Target, a DUF3077 domain-containing protein from Pseudomonas: MPLAPLDEQLRTTLHDASLNNQVACITLVSAAQKIDDEELCEALFRTVAILRSDAERLAALAREASRGRIRRKP

Starting antibody Fv: VH: QVQLKESGPDLVQPSQTLSLTCTVSGFSVSDYAMHWVRQPPGKGLEWVGTLKITGTAYYNSALKSRLSISRDTSKNQVFLKLSSLETEDTAMYYCTRLQIPDFLNYEEDYWGQGTSVTVSS VL: DIQMTQTTSSLSASLGDRVTFSCRASQDVYNRLNWYQQKPDGTVKLLIFYAKDLQSGVPSRFSGSGSGTDYSLTIANLEQEDFATYFCQQDRPSRSTFGSGTKLEIK

Predicted starting complex, target first:
């Protein structure tokens, strides 16, 4: 069944935020490969871990929104 | 087609220096981190060291004082030198290109066939 | 270096069983934890990367879990080809370490 317009907007917002975090992770991993500063590399990988966790949580919320389990009030 | 092939002596004596060569085809060794991994007989895998894309080498701390990893990008080869050999250095030595994980990393790991090195009097 | 500990050196199981392998890191590895299979012929294959992501071509009966310092690999519905040695590995672009491995033997 199609979502109401506000619920579809919620779903796409959560989905897009998740994808943005994934793109950021790709960039940070690429940067870590190209530098020799071990302390900075460690900080980059800690940041990637945070962004991956957020991407997974946002994707799960987007799936819940697509199932009608999270609704926006008109 | 990707191939990694290790070569070097199969029998060496204690106190000598082991020199191994990994000859690579199908990709440039300057575009990927390259690793040496060894496996003593009947034991697990042990990371020896990594040569990053930058050309900087990083070593297992237990081996660092005796270990050198380098490359020749014009011949597409990676080298391992391990000095002051001991019988505990007896192992199968692998050259590898290991995956760096991210969301979209579907590249395969590539392992050489390995080369057997025995350190014995 | 980050030490990877697999305290169980071997497990025995039968076809169709469910088994779980454990791996502990000496410090947080931020889910940069991979699982490898080494078959008796010496062939090494990546199964799981980033703690729980399944490598392409690996059957869905394999799964990974965990975070921080504690990680697990689970194989459901064991098949003949699954009797092998399993290694965990933490990886970074500059440093990588393996656990000592757990051998899965047929009961």
């Amino acid at each position: 069944m199609p979502l109401a317009p506000l619920d579809e907007q919620l779903r796409t917002t959560l989905h897009d935020a998740s994808l943005n975090n994934q793109v950021a992770c790709i960039t940070l991993v690429s940067a870590a490969q190209k530098i020799d500063d071990e302390e900075l590399c460690e900080a980059l990988f800690r940041t990637v871990a945070i962004l991956r966790s957020d991407a997974e949580r946002l994707a799960a919320l987007a799936r819940e929104a697509s199932r009608g389990r999270i609704r926006r009030k008109p | 087609q990707v191939q990694l092939k290790e070569s070097g002596p199969d029998l060496v004596q204690p106190s000598q220096t082991l020199s191994l060569t990994c000859t690579v085809s199908g990709f440039s060794v300057s575009d990927y981190a390259m690793h040496w991994v060894r496996q003593p007989p009947g034991k697990g895998l042990e990371w020896v060291g990594t040569l990053k894309i930058t050309g900087t080498a990083y070593y297992n701390s237990a081996l660092k004082s005796r270990l050198s990893i380098s490359r020749d990008t014009s011949k597409n080869q990676v080298f391992l030198k391990l000095s002051s050999l001991e019988t505990e250095d007896t192992a199968m030595y692998y050259c590898t290109r290991l995956q760096i994980p991210d969301f979209l990393n579907y590249e395969e790991d590539y392992w050489g066939q390995g080369t057997s090195v025995t350190v014995s009097s | 270096d980050i030490q990877m500990t697999q305290t169980t050196s071997s497990l025995s199981a039968s076809l169709g069983d469910r088994v779980t392998f454990s791996c502990r890191a000496s410090q947080d590895v931020y889910n940069r934890l991979n699982w490898y299979q080494q078959k008796p012929d010496g062939t090494v294959k990546l199964l799981i990367f980033y703690a729980k992501d399944l490598q392409s071509g690996v059957p869905s009966r394999f799964s990974g879990s965990g975070s921080g310092t504690d990680y697990s690999l689970t194989i459901a519905n064991l098949e003949q080809e699954d009797f092998a040695t399993y290694f965990c590995q933490q990886d970074r672009p500059s440093r990588s370490t393996f656990g000592s491995g757990t051998k899965l033997e047929i009961k």

The site is mostly helical, with a loop at target I35 to D37. Heavy-chain CDR-H2 meets that loop, CDR-H3 lies along target Q22 to Q33, and the light chain faces target E38 to E56. Numbering is sequential along each chain, and antibody residues always carry their chain's name. All structures and changes in binding here are computed, not measured.

## Mutant 1

What do heavy-chain T56D and I100D do alongside light-chain Y30L and R92S?

Result: They are predicted to be severely damaging, and the complex cannot be modelled reliably. Heavy-chain T56 hydrogen-bonded to target D36, which an aspartate may repel. Serine also cannot replace the salt bridge from light-chain R92 to target E42. The starting antibody remains the working design.

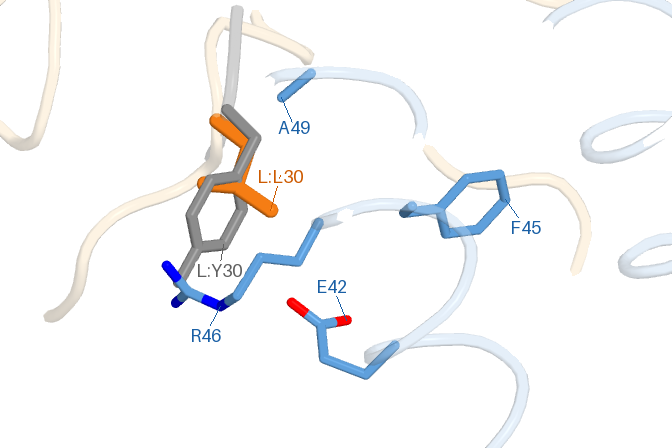
Light-chain Y30L near target E42, F45, R46 and A49, with the old side chain gray, the new one orange and the target blue. In every panel, a dashed line is a polar contact in that particular model; the description keeps to bonds found in a majority of the models.

## Mutant 2

How do heavy-chain I53H, T54Y, Y58H and I100Y fare?

Result: The mutant comes out far behind in the prediction, with its placement uncertain. Heavy-chain T54 and Y58 both hydrogen-bonded to target D36. New rings in CDR-H2 may crowd that loop, though no single mutation can be blamed.

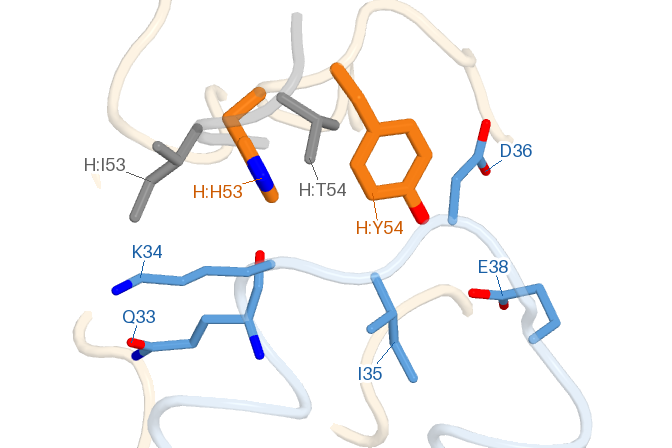
Heavy-chain T54Y and I53H beside target Q33 to D36 and E38.

## Mutant 3

What follows from heavy-chain T54I and L98E with light-chain Y50W and R92Y?

Result: A stronger binder is expected, and it becomes the working design. Light-chain Y92 trades the salt bridge for contact with target E42 and F45 and a hydrogen bond to target R46. Light-chain W50 loses a hydrogen bond to target R52 but reaches target C25 and V29. Heavy-chain I54 gives up the bond to target D36, while its backbone bonds to target Q33, which heavy-chain E98 grazes. Broader nonpolar contact may explain the gain.

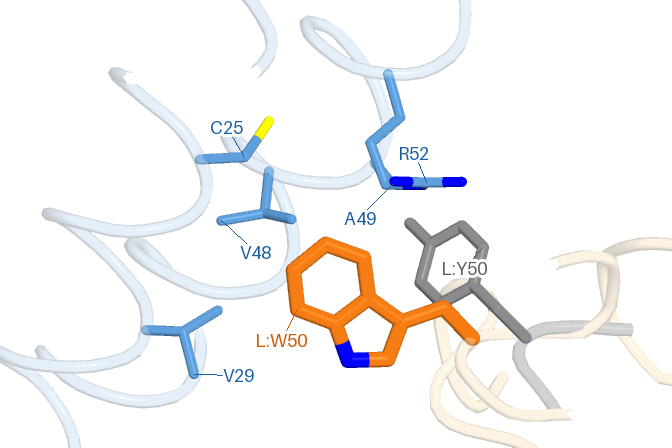
Light-chain Y50W among target C25, V29, V48, A49 and R52.

## Mutant 4

What if light-chain W50Y and Y92R restore the original residues?

Result: Binding is predicted to diminish sharply, and no dependable arrangement emerges. The tryptophan over target V29 and the tyrosine against target F45 are both gone, so at least one appears to matter in this background.

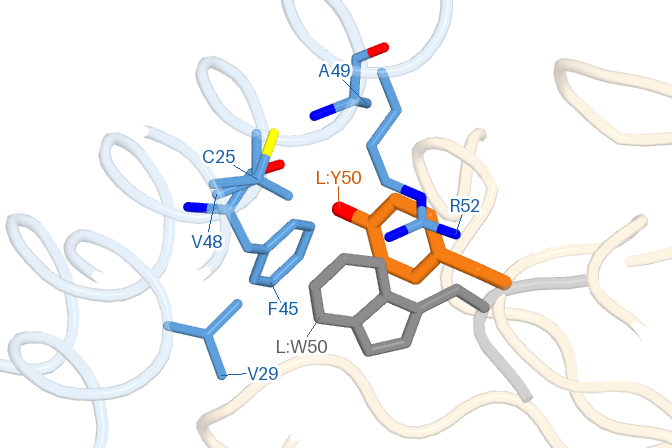
Light-chain W50Y facing target C25, V29, F45, V48, A49 and R52.

## Mutant 5

How does heavy-chain T56F combine with light-chain R32N?

Result: The pair is predicted to be highly damaging. Heavy-chain F56 keeps contact with target D36 and adds target I35, but light-chain N32 only brushes target F45. Arginine's long side chain probably covers that ring better, although phenylalanine may also suit the acidic loop poorly.

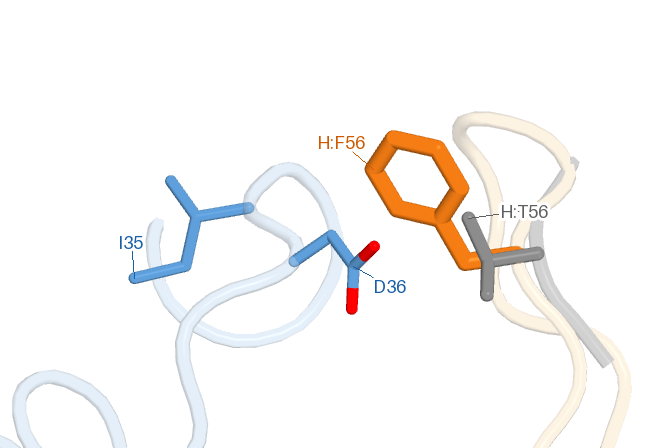
Heavy-chain T56F next to target I35 and D36.

## Mutant 6

What is the effect of light-chain R32I, K52N and Y92V?

Result: A much weaker binder is expected. Light-chain I32 still meets target F45, but light-chain V92 loses hold of target E42, F45 and R46. Neutral light-chain N52 forfeits the salt bridge to target E56. Both shortened reach and lost charge are plausible causes.

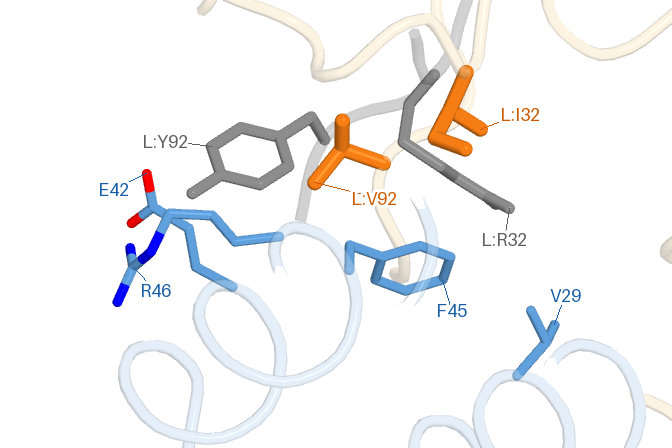
Light-chain Y92V and R32I near target V29, E42, F45 and R46.

## Mutant 7

Where do heavy-chain K52R and P101I, plus light-chain W50Y, leave the design?

Result: It falls far behind in the prediction. Heavy-chain R52 gains a salt bridge to target D36, but its backbone partner shifts from target A32 to Q33, and heavy-chain I53 loses its contacts. Light-chain Y50 gives up target C25 and V29, while heavy-chain I101 finds no lasting partner. The new salt bridge seems not to offset the other changes.

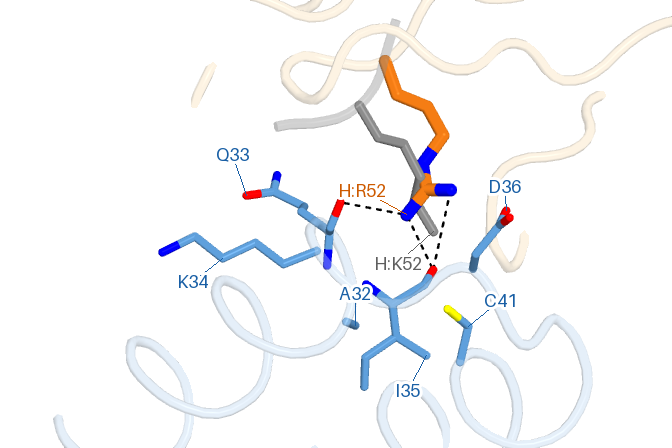
Heavy-chain K52R beside target A32 to D36 and C41.

## Mutant 8

What comes of heavy-chain Y58E and P101S with light-chain R32N and S94Y?

Result: Predicted binding drops steeply, leaving the complex too uncertain to read. Heavy-chain Y58 touched target D36 and E38, so glutamate there probably meets repulsion. Light-chain S94 also sat against target E38, where tyrosine may be too bulky.

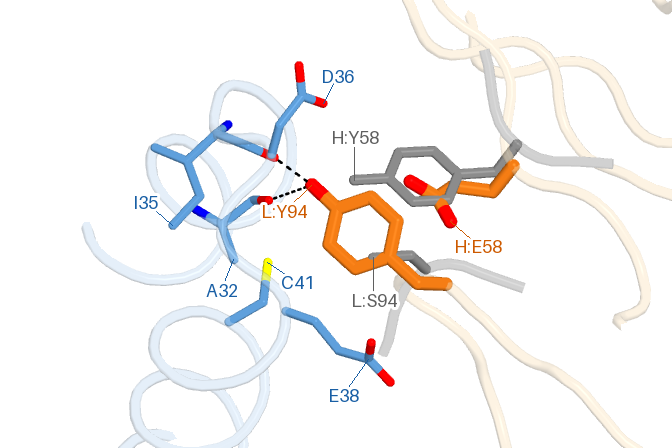
Light-chain S94Y and heavy-chain Y58E around target A32, I35, D36, E38 and C41.

## Mutant 9

How do heavy-chain K52R, I54T and P101I perform with light-chain Y92R?

Result: The set is predicted to diminish binding. Heavy-chain R52 and T54 both bond to target D36, and light-chain R92 regains its salt bridge to target E42. Heavy-chain I101, like the proline, only skims target I26. Lost contacts, from light-chain position 92 to target F45 and R46 and from CDR-H2 to target Q33, may outweigh the polar gains.

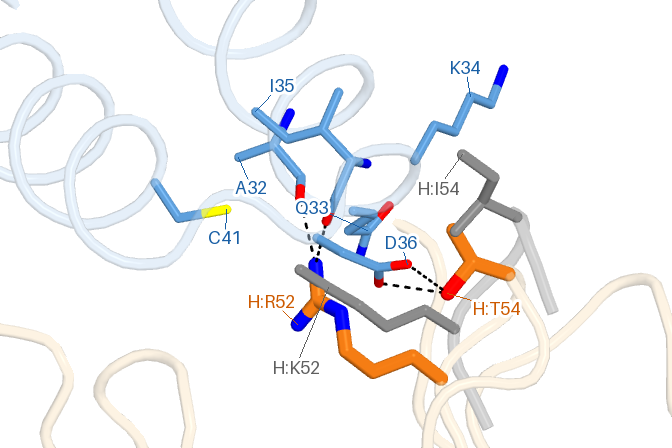
Heavy-chain K52R and I54T along target A32 to D36 and C41.

## Mutant 10

What happens with heavy-chain P101L, F103L and N105S and light-chain W50Y?

Result: They are predicted to be tolerated, with about the same binding, and the working design stays. Heavy-chain L103 keeps target V23 and I26, while heavy-chain L101 and S105 make little or no contact. Light-chain Y50 retains target V29 and R52, suggesting that tryptophan is dispensable.

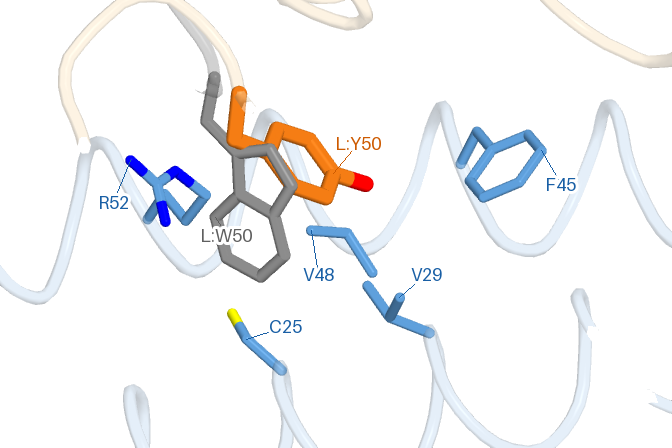
Light-chain W50Y against target C25, V29, F45, V48 and R52.

## Mutant 11

What do light-chain W50A and S94I bring?

Result: The pair is predicted to boost binding and joins the working design. Light-chain A50 sheds the ring's contacts but makes a backbone hydrogen bond to target R52. Light-chain I94 keeps target E38 and extends to target C41. Heavy-chain E98 and Q99 now hydrogen-bond to target Q33, so the antibody may settle differently, through either mutation.

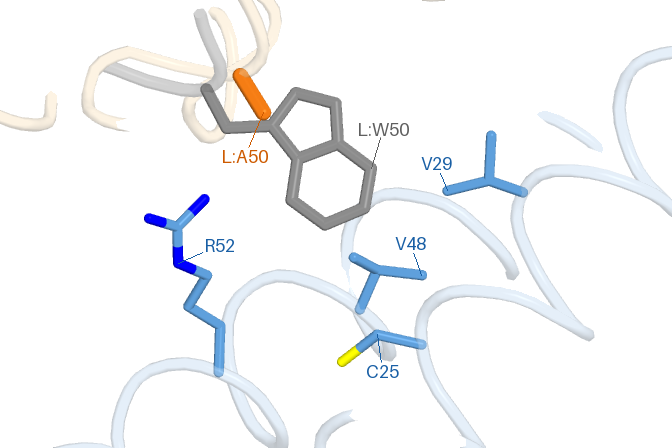
Light-chain W50A opposite target C25, V29, V48 and R52.

## Mutant 12

What if heavy-chain I54T and light-chain Y92R and I94S restore the starting residues?

Result: The mutant is expected to be a far weaker binder. Heavy-chain T54, light-chain R92 and light-chain S94 form polar bonds to target D36, E42 and E38, respectively. Yet the two light-chain positions let go of target F45, R46 and C41. Polar bonds on an exposed surface compete with water and may be worth less than close packing.

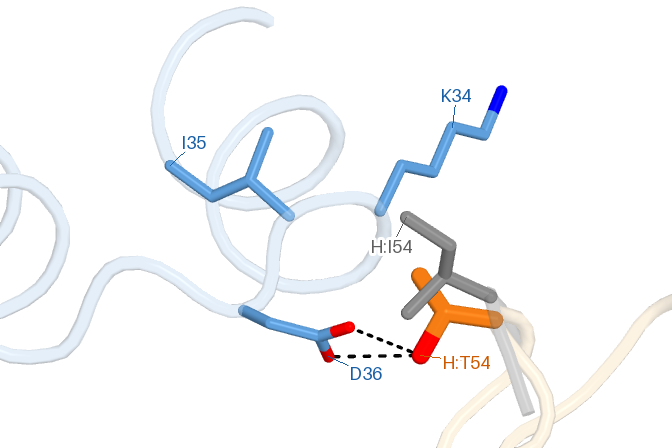
Heavy-chain I54T beside target K34, I35 and D36.

## Mutant 13

How do heavy-chain I53V and L104F fare with light-chain Y92F?

Result: The prediction is essentially level, so none is kept. Light-chain F92 lies against target E42, F45 and R46 without the tyrosine's hydrogen bond, suggesting the ring matters more than the hydroxyl. Heavy-chain V53 slips off target K34, and heavy-chain position 104 still has no stable partner.

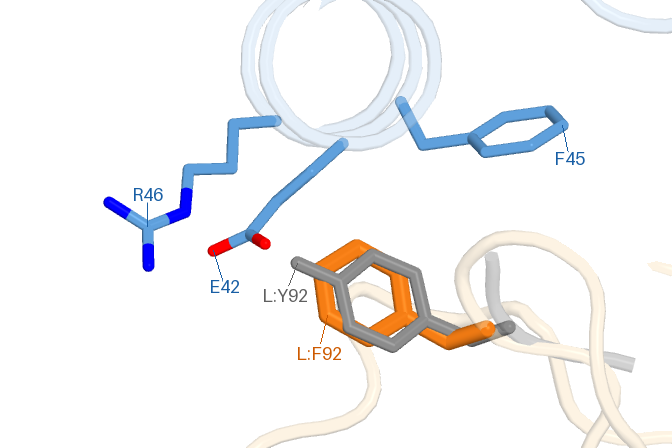
Light-chain Y92F against target E42, F45 and R46.

## Mutant 14

What do heavy-chain F103L and light-chain K52R and P93S do?

Result: They are predicted to be advantageous and enter the working design. Heavy-chain L103 rests on nonpolar target V23 and I26, where the phenylalanine no longer held steadily, which may account for the gain. Light-chain R52 preserves the salt bridge to target E56, despite the like charge of nearby target R52. Light-chain S93 loses the proline's contacts with target C41 and F45, so contacts suggest no benefit there.

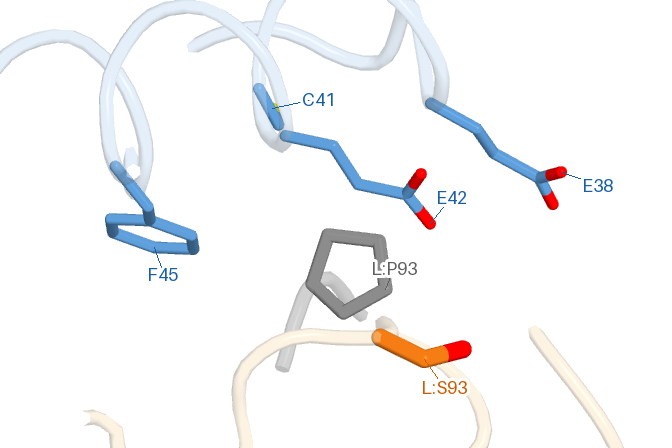
Light-chain P93S near target E38, C41, E42 and F45.

## Mutant 15

What follows from heavy-chain K52R with light-chain R32L?

Result: The mutant comes out far behind in the prediction, with no trustworthy placement. Heavy-chain K52 bonded to the backbone of target A32 and I35, and light-chain R32 covered target F45. Either substitution could disturb the fit.

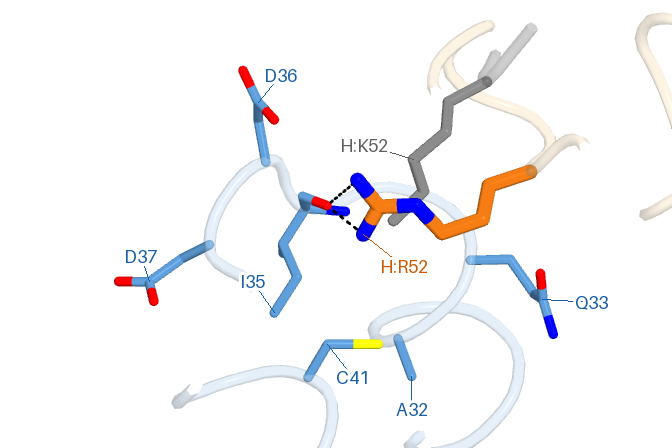
Heavy-chain K52R beside target A32, Q33, I35 to D37 and C41.

## What this target wants

The best design is mutant 14, predicted to bind far better than the start, with a confidently modelled interface. It carries heavy-chain T54I, L98E and F103L and light-chain Y50A, K52R, R92Y, P93S and S94I.

Final sequence: VH: QVQLKESGPDLVQPSQTLSLTCTVSGFSVSDYAMHWVRQPPGKGLEWVGTLKIIGTAYYNSALKSRLSISRDTSKNQVFLKLSSLETEDTAMYYCTREQIPDLLNYEEDYWGQGTSVTVSS VL: DIQMTQTTSSLSASLGDRVTFSCRASQDVYNRLNWYQQKPDGTVKLLIFAARDLQSGVPSRFSGSGSGTDYSLTIANLEQEDFATYFCQQDYSIRSTFGSGTKLEIK

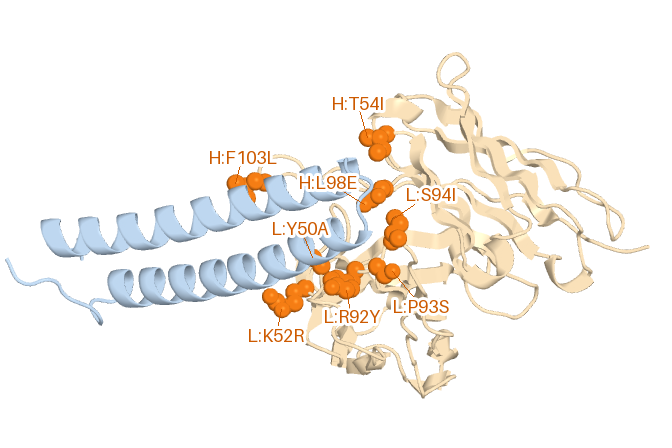
The final complex, with the target pale blue, the antibody pale orange and the changed side chains as orange spheres.

The predictions favor an aromatic ring at light-chain 92 and arginine at light-chain 32, both against target F45. They also favor aliphatic side chains at heavy-chain 54 beside target D36, heavy-chain 103 on target V23 and I26, and light-chain 94 beside target E38. Light-chain 50 can be small.

Polar anchors complete the modelled interface. Heavy-chain K52 bonds to the target backbone, heavy-chain T56 to target D36, and heavy-chain E98 to target Q33. Positive light-chain residues 52 and 95 pair with target E56 and E38, and light-chain D53 pairs with target R52.

The predictions argue against acidic residues facing target D36 and E38, arginine at heavy-chain 52, replacing light-chain R32, and trading the ring at light-chain 92 for a salt bridge. Every mutant combined several mutations, so each of these preferences is an inference.